Client: The target is a cupin from Gammaproteobacteria: MAKPKNRADLPEGFTYRGTLPTDPNGVELMLEGWDAGTSEPPHCHPGDDMTVMSQGEMHVQFYVVENNKLVKDGPVEIYKQGETAYIRKGQIHSVNYVNTCKLVYVHNGAFDFIESELPMADDA

The starting nanobody is: EVQLVESGGGVVQPGGSLRLSCAASGFTVGFSAMYWYRQAAGIERELIAYINAYGYIDYVDSVKGRFTISRDNSENTMYLQMNSLRAEDTGLYYCARSKIARYRGIPRESDIDHWGQGTLVTVSS

Here is the predicted structure of the unmutated complex.
């Protein structure tokens, strides 16, 4: 198995690896760490992904677009050690890392983080 | 408790250099979005440099090529190396932290949850 290595577009200490050799039908994995209280604003990705929690508790809120505003889509999903979150291409979501988290992020295709520009429907 | 303490400010002639430090406690510098702002007398505090939660570094145009942000995880400290200093660089320099993980978005002052006290930089002949 190839050793993890850093990419220029990853935080310090993150590593990733692909299949060997880089397989056009393969996936990339990122080994990630986040401090307690870190959050990600509403965004989506251009490909499907999954996140396997190796430590900590991650909260995911999904959204849909109604009348050009973000509307919460169901309850906050909670993922703890050993659990896996699946997020499909284009699904808008936000994330809160409740405590110090470590995780494996797996995606196909090129990574991107497409932050939503729409306001929340319930702005009060 | 999160604390940010700036140091390294001082008086320097135009063309000179200074290195600012931002010593952090209560969180991990290497996993946080970290910012340098400056405030000249009589104007609003403004962003000059940042390293976002994904590790991307950028600078405002007026300091690009002259200032370098860096960090040392063993000391839990962020630095700002300032070279080729100009009179217009005079001001109070603040470090700041955000827990908002953005990838390519321009950082927003509203994202900041902690500020340092500031360290004064004076560039004069």
């Amino acid at each position: 198995m190839a050793k993890p290595k850093n990419r220029a577009d990853l935080p310090e200490g993150f590593t990733y690896r692909g299949t060997l050799p880089t397989d056009p039908n393969g996936v990339e994995l990122m080994l990630e760490g986040w401090d307690a209280g870190t959050s990600e604003p509403p965004h989506c990705h251009p490909g499907d992904d999954m996140t396997v929690m190796s430590q900590g508790e991650m909260h995911v809120q999904f959204y849909v677009v109604e009348n050009n505003k973000l509307v919460k889509d169901g309850p906050v999903e909670i993922y703890k050690q050993g659990e896996t979150a699946y997020i499909r291409k284009g699904q808008i979501h936000s994330v809160n890392y409740v405590n110090t988290c470590k995780l494996v992020y797996v995606h196909n295709g090129a990574f991107d983080f497409i932050e939503s520009e729409l306001p929340m429907a319930d702005d009060a | 408790e999160v604390q940010l303490v700036e140091s390294g400010g001082g008086v320097v002639q135009p063309g000179g250099s200074l290195r600012l430090s931002c010593a952090a406690s209560g969180f991990t510098v290497g996993f946080s979005a970290m910012y340098w702002y400056r405030q000249a007398a009589g104007i609003e505090r403004e962003l000059i440099a940042y390293i976002n939660a994904y590790g991307y570094i950028d600078y405002v145009d007026s300091v690009k090529g002259r200032f370098t942000i860096s960090r040392d995880n063993s000391e839990n400290t962020m630095y700002l190396q300032m070279n080729s200093l100009r009179a217009e660089d005079t001001g109070l320099y603040y470090c700041a932290r955000s827990k908002i993980a953005r990838y390519r978005g321009i950082p927003r002052e509203s994202d900041i949850d902690h500020w340092g006290q500031g360290t004064l930089v004076t560039v004069s002949s």

Consultant: All structures and shifts in binding discussed here are computed predictions, unconfirmed by measurement.

Client: The first step is p.Tyr56Lys in CDR2, numbering each chain sequentially. Binder Tyr56 only grazes target Asp9. What does this do to affinity?

Consultant: Predicted affinity stays about level, so the parent sequence stands. Lys56 finds no lasting partner, and losing so faint a contact probably costs little.

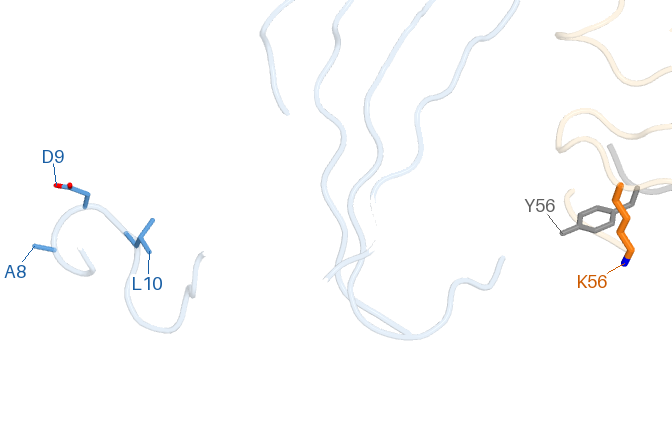
Binder p.Tyr56Lys, with the old side chain gray, the new one orange, and target Ala8, Asp9 and Leu10 blue. These views use one predicted model apiece and draw its polar contacts as dashes; the text follows the consensus of the predictions, so the two can differ.

Client: In CDR1, Gly30 brushes target Glu12. What happens to binding with p.Gly30Asp?

Consultant: It is expected to stay put, and the change is dropped. Asp30 merely skims target Gly13, apparently offering its charge to nothing useful.

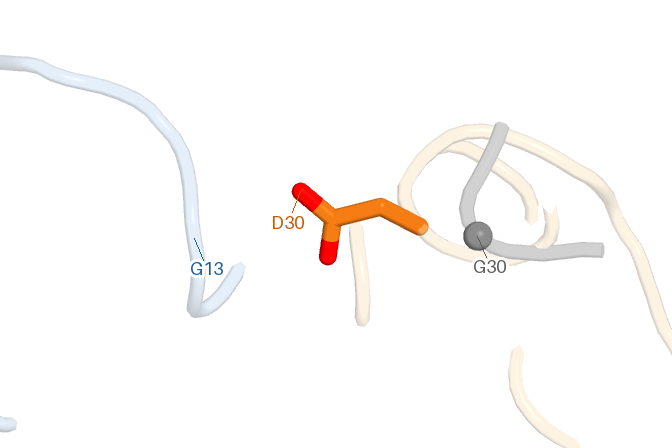
Binder p.Gly30Asp beside target Gly13.

Client: Tyr56 grazes target Asp9, while CDR3's Tyr103 rests against target Phe111 and Phe113. Does p.Tyr56Arg/p.Tyr103Thr outperform the parent sequence?

Consultant: No, it is predicted to underperform by a wide margin. No reliable binding arrangement emerges, and this pair alone cannot show which change is responsible.

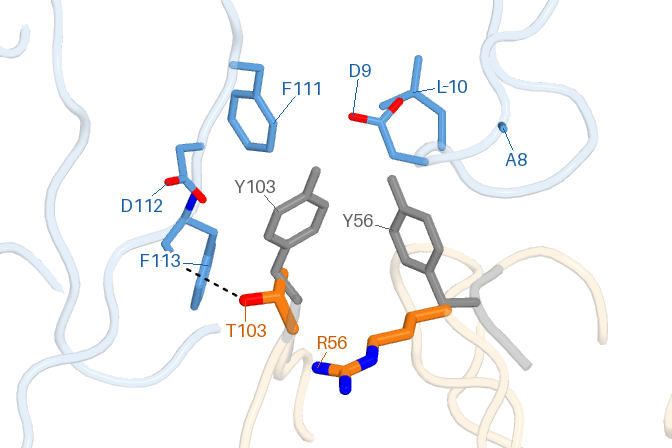
Binder p.Tyr56Arg/p.Tyr103Thr with target Asp9, Phe111 and Phe113.

Client: Could p.Tyr103Thr alone, replacing the ring against those two phenylalanines, boost binding?

Consultant: No, modelled binding falls, so Tyr103 stays. Thr103 reaches target Phe113 but loses Phe111. Threonine is probably too small to cover both aromatic rings.

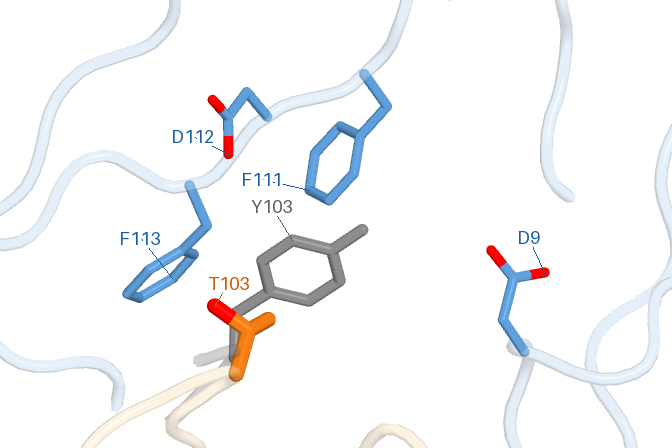
Binder p.Tyr103Thr with target Phe111, Asp112 and Phe113.

Client: In CDR2, Tyr54 lies against target Trp34, Phe111 and Phe113, while Ile57 has no stable contact. What does p.Tyr54Arg/p.Ile57Lys do to affinity?

Consultant: It raises predicted affinity, and this becomes the parent sequence. Arg54 forms salt bridges with target Glu32 and Glu40 while still touching Trp34 and Phe111. Lys57 has no steady partner. Binder Phe27 and Phe31 also gain contacts with target Asp35, and Phe31 with Thr100. Arginine plausibly suits this spot because its long stem lies along aromatic rings while its tip reaches the acids, though neither change is tested alone.

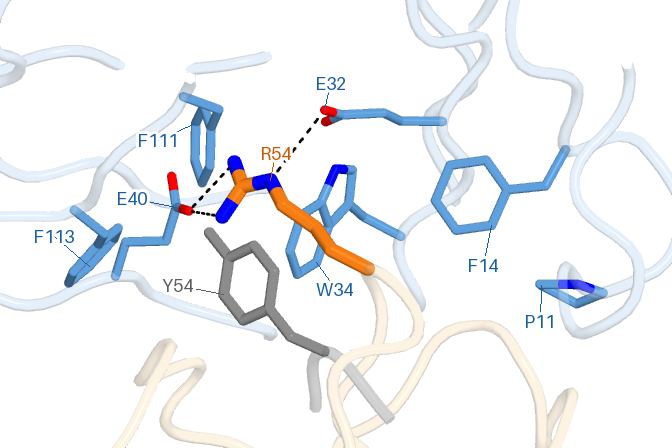
Binder p.Tyr54Arg with target Glu32, Trp34, Glu40, Phe111 and Phe113.

Client: Neighbouring Ala53 touches target Trp34. What happens to binding with p.Ala53Val?

Consultant: It is predicted to go up, and Val53 joins the parent sequence. It still meets Trp34, and its extra methyl groups probably fit the ring more snugly. At target Asp35, binder Arg97 gains a salt bridge while Thr28 loses a backbone hydrogen bond.

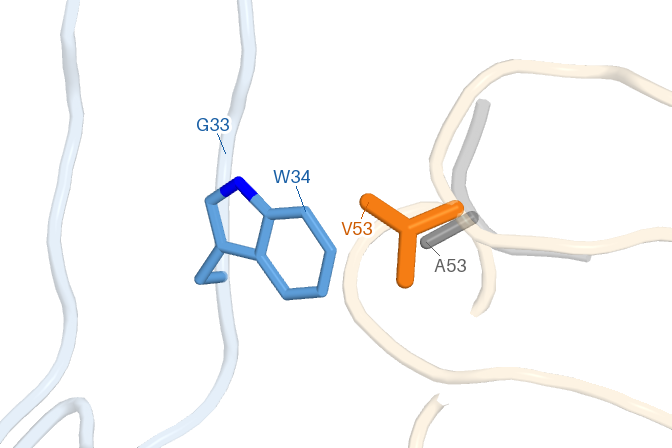
Binder p.Ala53Val beside target Gly33 and Trp34.

Client: Back at Tyr103, against target Phe111 and Phe113, is it fair to say p.Tyr103Arg beats the parent sequence?

Consultant: No, computed binding is far weaker. Arg103 touches both phenylalanines and Trp34 and pairs with target Glu32 and Glu40, but the binder shifts, and its Phe31 loses contacts with target Asp35, Thr100 and Lys102. A second arginine may compete for the acids Arg54 already uses, gaining local contacts at the expense of the overall fit.

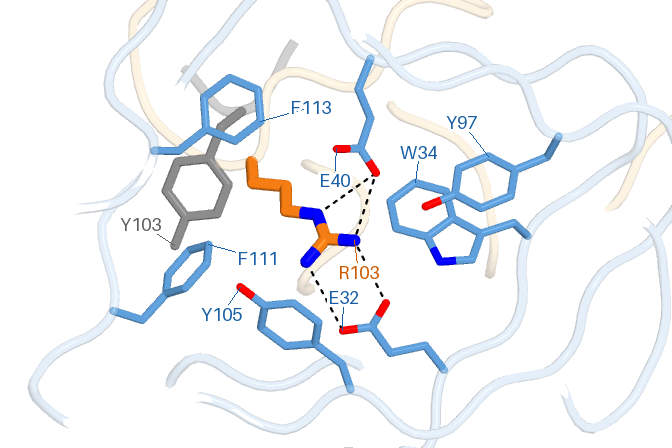
Binder p.Tyr103Arg with target Glu32, Trp34, Glu40, Phe111 and Phe113.

Client: CDR1's Phe31 nestles among target Gly33, Trp34, Asp35, Thr100 and Lys102, with a backbone hydrogen bond to Asp35. Val53 touches Trp34. Could p.Phe31Ile/p.Val53Ile boost binding?

Consultant: No, it sharply reduces predicted binding. The binder moves, leaving Ile31 on just target Pro11 and Trp34, and Ile53 on Trp34. Binder Arg54 loses contacts, including its bridge to Glu40. Losing the flat ring, crowding at position 53, or both could be responsible.

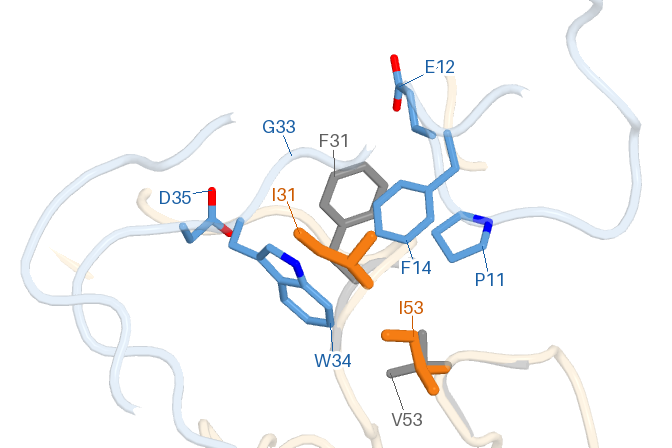
Binder p.Phe31Ile/p.Val53Ile near target Pro11, Trp34 and Asp35, with the old binder laid onto the new pose.

Client: Phe27 in CDR1 makes only glancing contact with target Asp35. What does p.Phe27Leu do to affinity?

Consultant: It raises computed affinity, so Leu27 enters the parent sequence. Its contact with Asp35 is just as faint, but binder Thr28 regains its backbone hydrogen bond there. The benefit may be indirect, through how the loop settles.

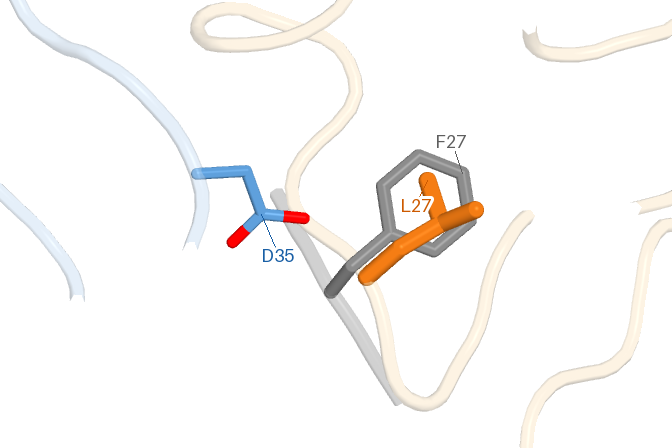
Binder p.Phe27Leu beside target Asp35.

Client: Ser32, in the same loop, also brushes target Asp35. What happens with p.Ser32Arg?

Consultant: Predicted binding drops steeply, and Ser32 stays. The variant has no dependable placement on the target. Arginine may simply be too bulky here, though there are no contacts to confirm that.

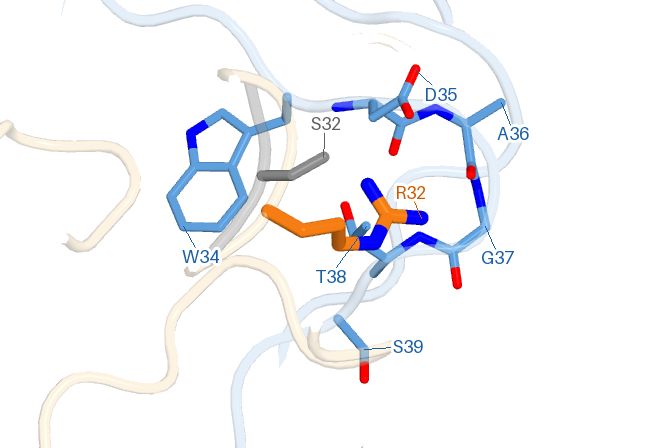
Binder p.Ser32Arg laid onto the parent sequence's pose, with target Trp34 through Ser39.

Client: Tyr56 now has no lasting target contact. Does p.Tyr56Arg by itself outperform the parent sequence?

Consultant: No, it is predicted to underperform, despite a new backbone hydrogen bond with target Asp9. The contacts do not explain this, particularly as lysine is neutral here in the starting sequence.

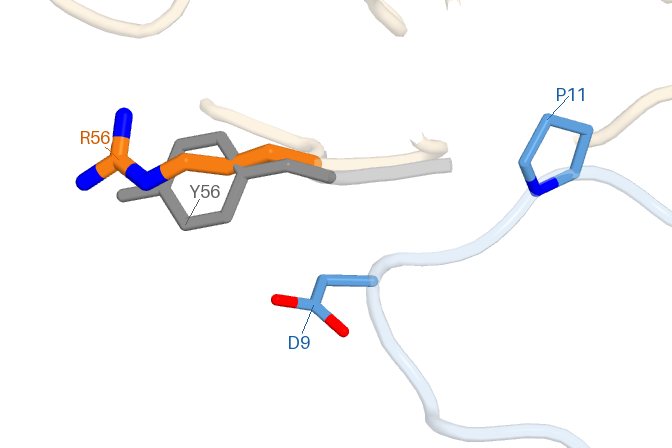
Binder p.Tyr56Arg with target Asp9 and Pro11.

Client: Could p.Tyr103Ile boost binding, with an aliphatic side chain where tyrosine meets target Phe111 and Phe113?

Consultant: No, modelled binding is much weaker. Ile103 keeps only Phe113, while binder Arg54 loses packing against target Glu32 and Arg104 loses its hydrogen bond to Phe113. Together with threonine and arginine, this suggests the site needs a broad aromatic ring, and that hydrophobicity alone is insufficient.

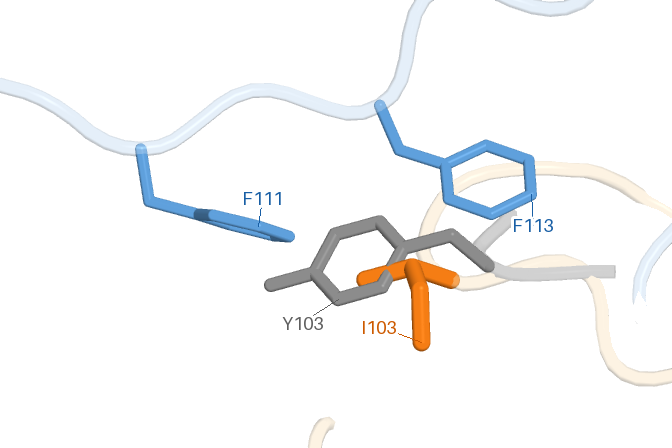
Binder p.Tyr103Ile with target Phe111 and Phe113.

Client: Ser32 skims target Asp35, and Lys57 has no steady partner. What does p.Ser32Arg/p.Lys57Ile do to affinity?

Consultant: It greatly reduces predicted affinity, again with no trustworthy pose. Arg32 does that alone, so this step says little about restoring Ile57.

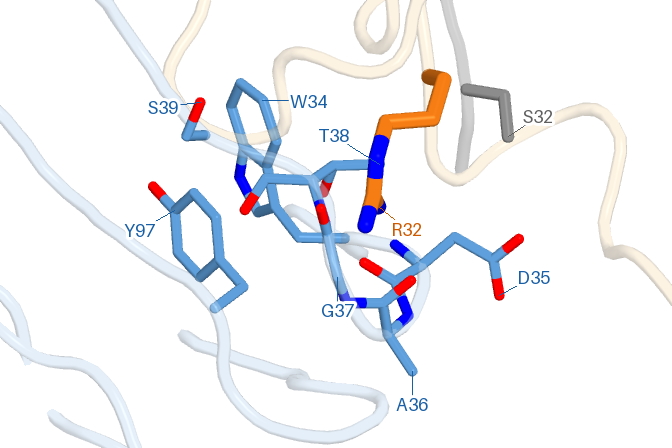
Binder p.Ser32Arg laid onto the parent sequence's pose, with target Trp34 through Ser39 and Tyr97.

Client: CDR3's Lys99 makes a backbone-to-backbone hydrogen bond with target Ser39. What happens with p.Lys99Gly?

Consultant: Binding is expected to go down, so Lys99 stays. Gly99 keeps that bond, and binder Ser32 and Arg102 gain contacts. However, Arg97 loses its bridge to target Asp35, Ile100 its packing against Pro41, and Arg104 its bond to Phe113. Glycine's flexibility probably loosens the loop.

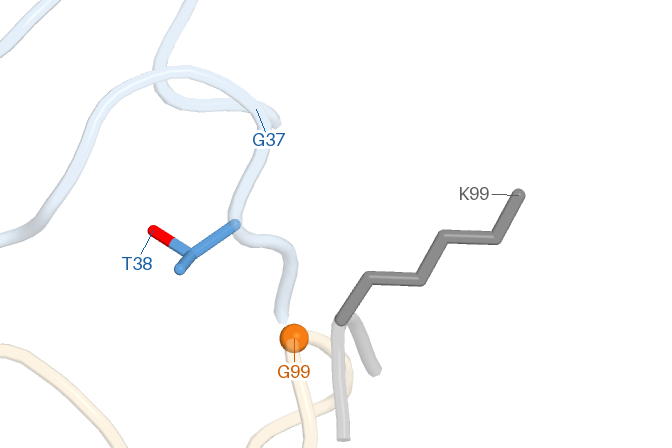
Binder p.Lys99Gly beside target Gly37 and Thr38.

Client: Arg104 in CDR3 forms a salt bridge with target Asp112 and hydrogen bonds to the backbone of Phe113. Does p.Arg104Tyr outperform the parent sequence?

Consultant: No, predicted performance is on par, and Arg104 is kept. Tyr104 hydrogen bonds to Asp112 and leans on Phe113, which seems to offset the lost salt bridge.

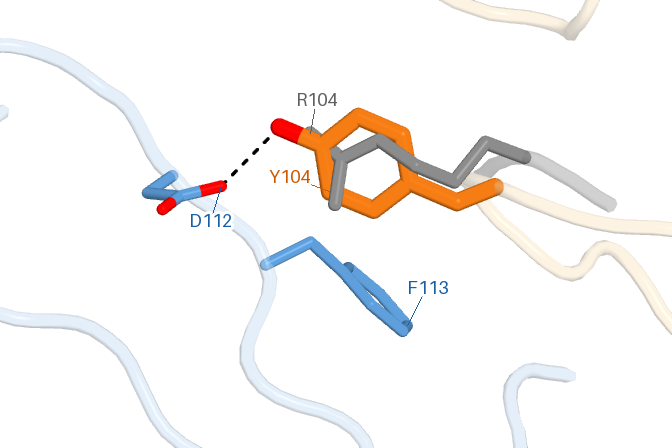
Binder p.Arg104Tyr with target Asp112 and Phe113.

Client: Could p.Arg104Gly, at that same contact with target Asp112 and Phe113, boost binding?

Consultant: No, computed binding falls a long way. Gly104 holds nothing on the target, although binder Arg102 gains contact with Pro41. Since tyrosine is tolerated, reach and hydrogen bonding probably matter more here than charge.

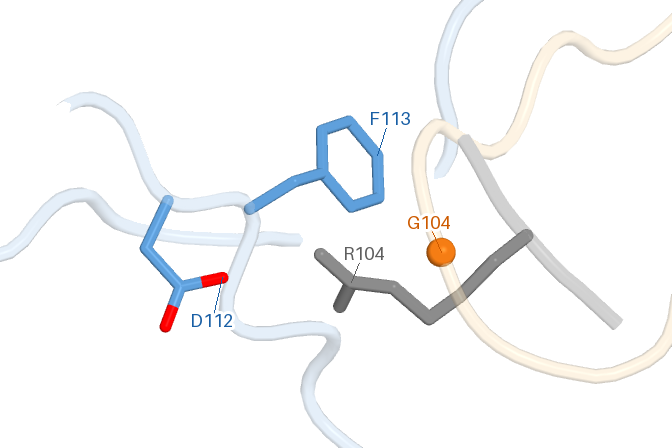
Binder p.Arg104Gly with target Asp112 and Phe113.

Client: Which design comes out best overall?

Consultant: The one carrying p.Phe27Leu/p.Ala53Val/p.Tyr54Arg/p.Ile57Lys. It is predicted to bind far better than the start, with a confidently modelled interface: EVQLVESGGGVVQPGGSLRLSCAASGLTVGFSAMYWYRQAAGIERELIAYINVRGYKDYVDSVKGRFTISRDNSENTMYLQMNSLRAEDTGLYYCARSKIARYRGIPRESDIDHWGQGTLVTVSS

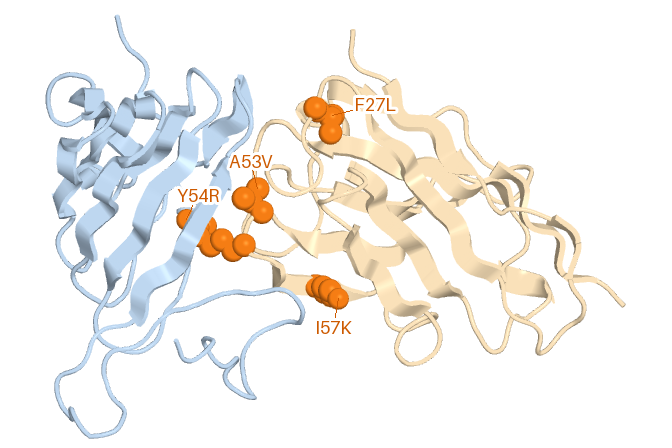
The final complex, with the target pale blue, the binder pale orange, and side chains that differ from the start as orange spheres.

Client: What does this target want from a binder?

Consultant: The predictions favor covering its aromatic residues while pairing with nearby acids. That means binder Phe31 against the target's Gly33 to Asp35 stretch, a compact hydrophobic Val53 on Trp34, and an aromatic Tyr103 across Phe111 and Phe113. Binder Arg54 pairs with target Glu32 and Glu40, Arg97 with Asp35, and Arg102 with Glu115. Position 104 needs a long side chain able to bond with target Asp112, such as arginine or tyrosine. Backbone bonds from binder Lys99 and Ala101 hold target Ser39, and leucine is preferred to phenylalanine at binder position 27.

They argue against arginine at binder positions 32, 56 and 103, threonine or isoleucine at 103, glycine at 99 or 104, and isoleucines at 31 and 53 together.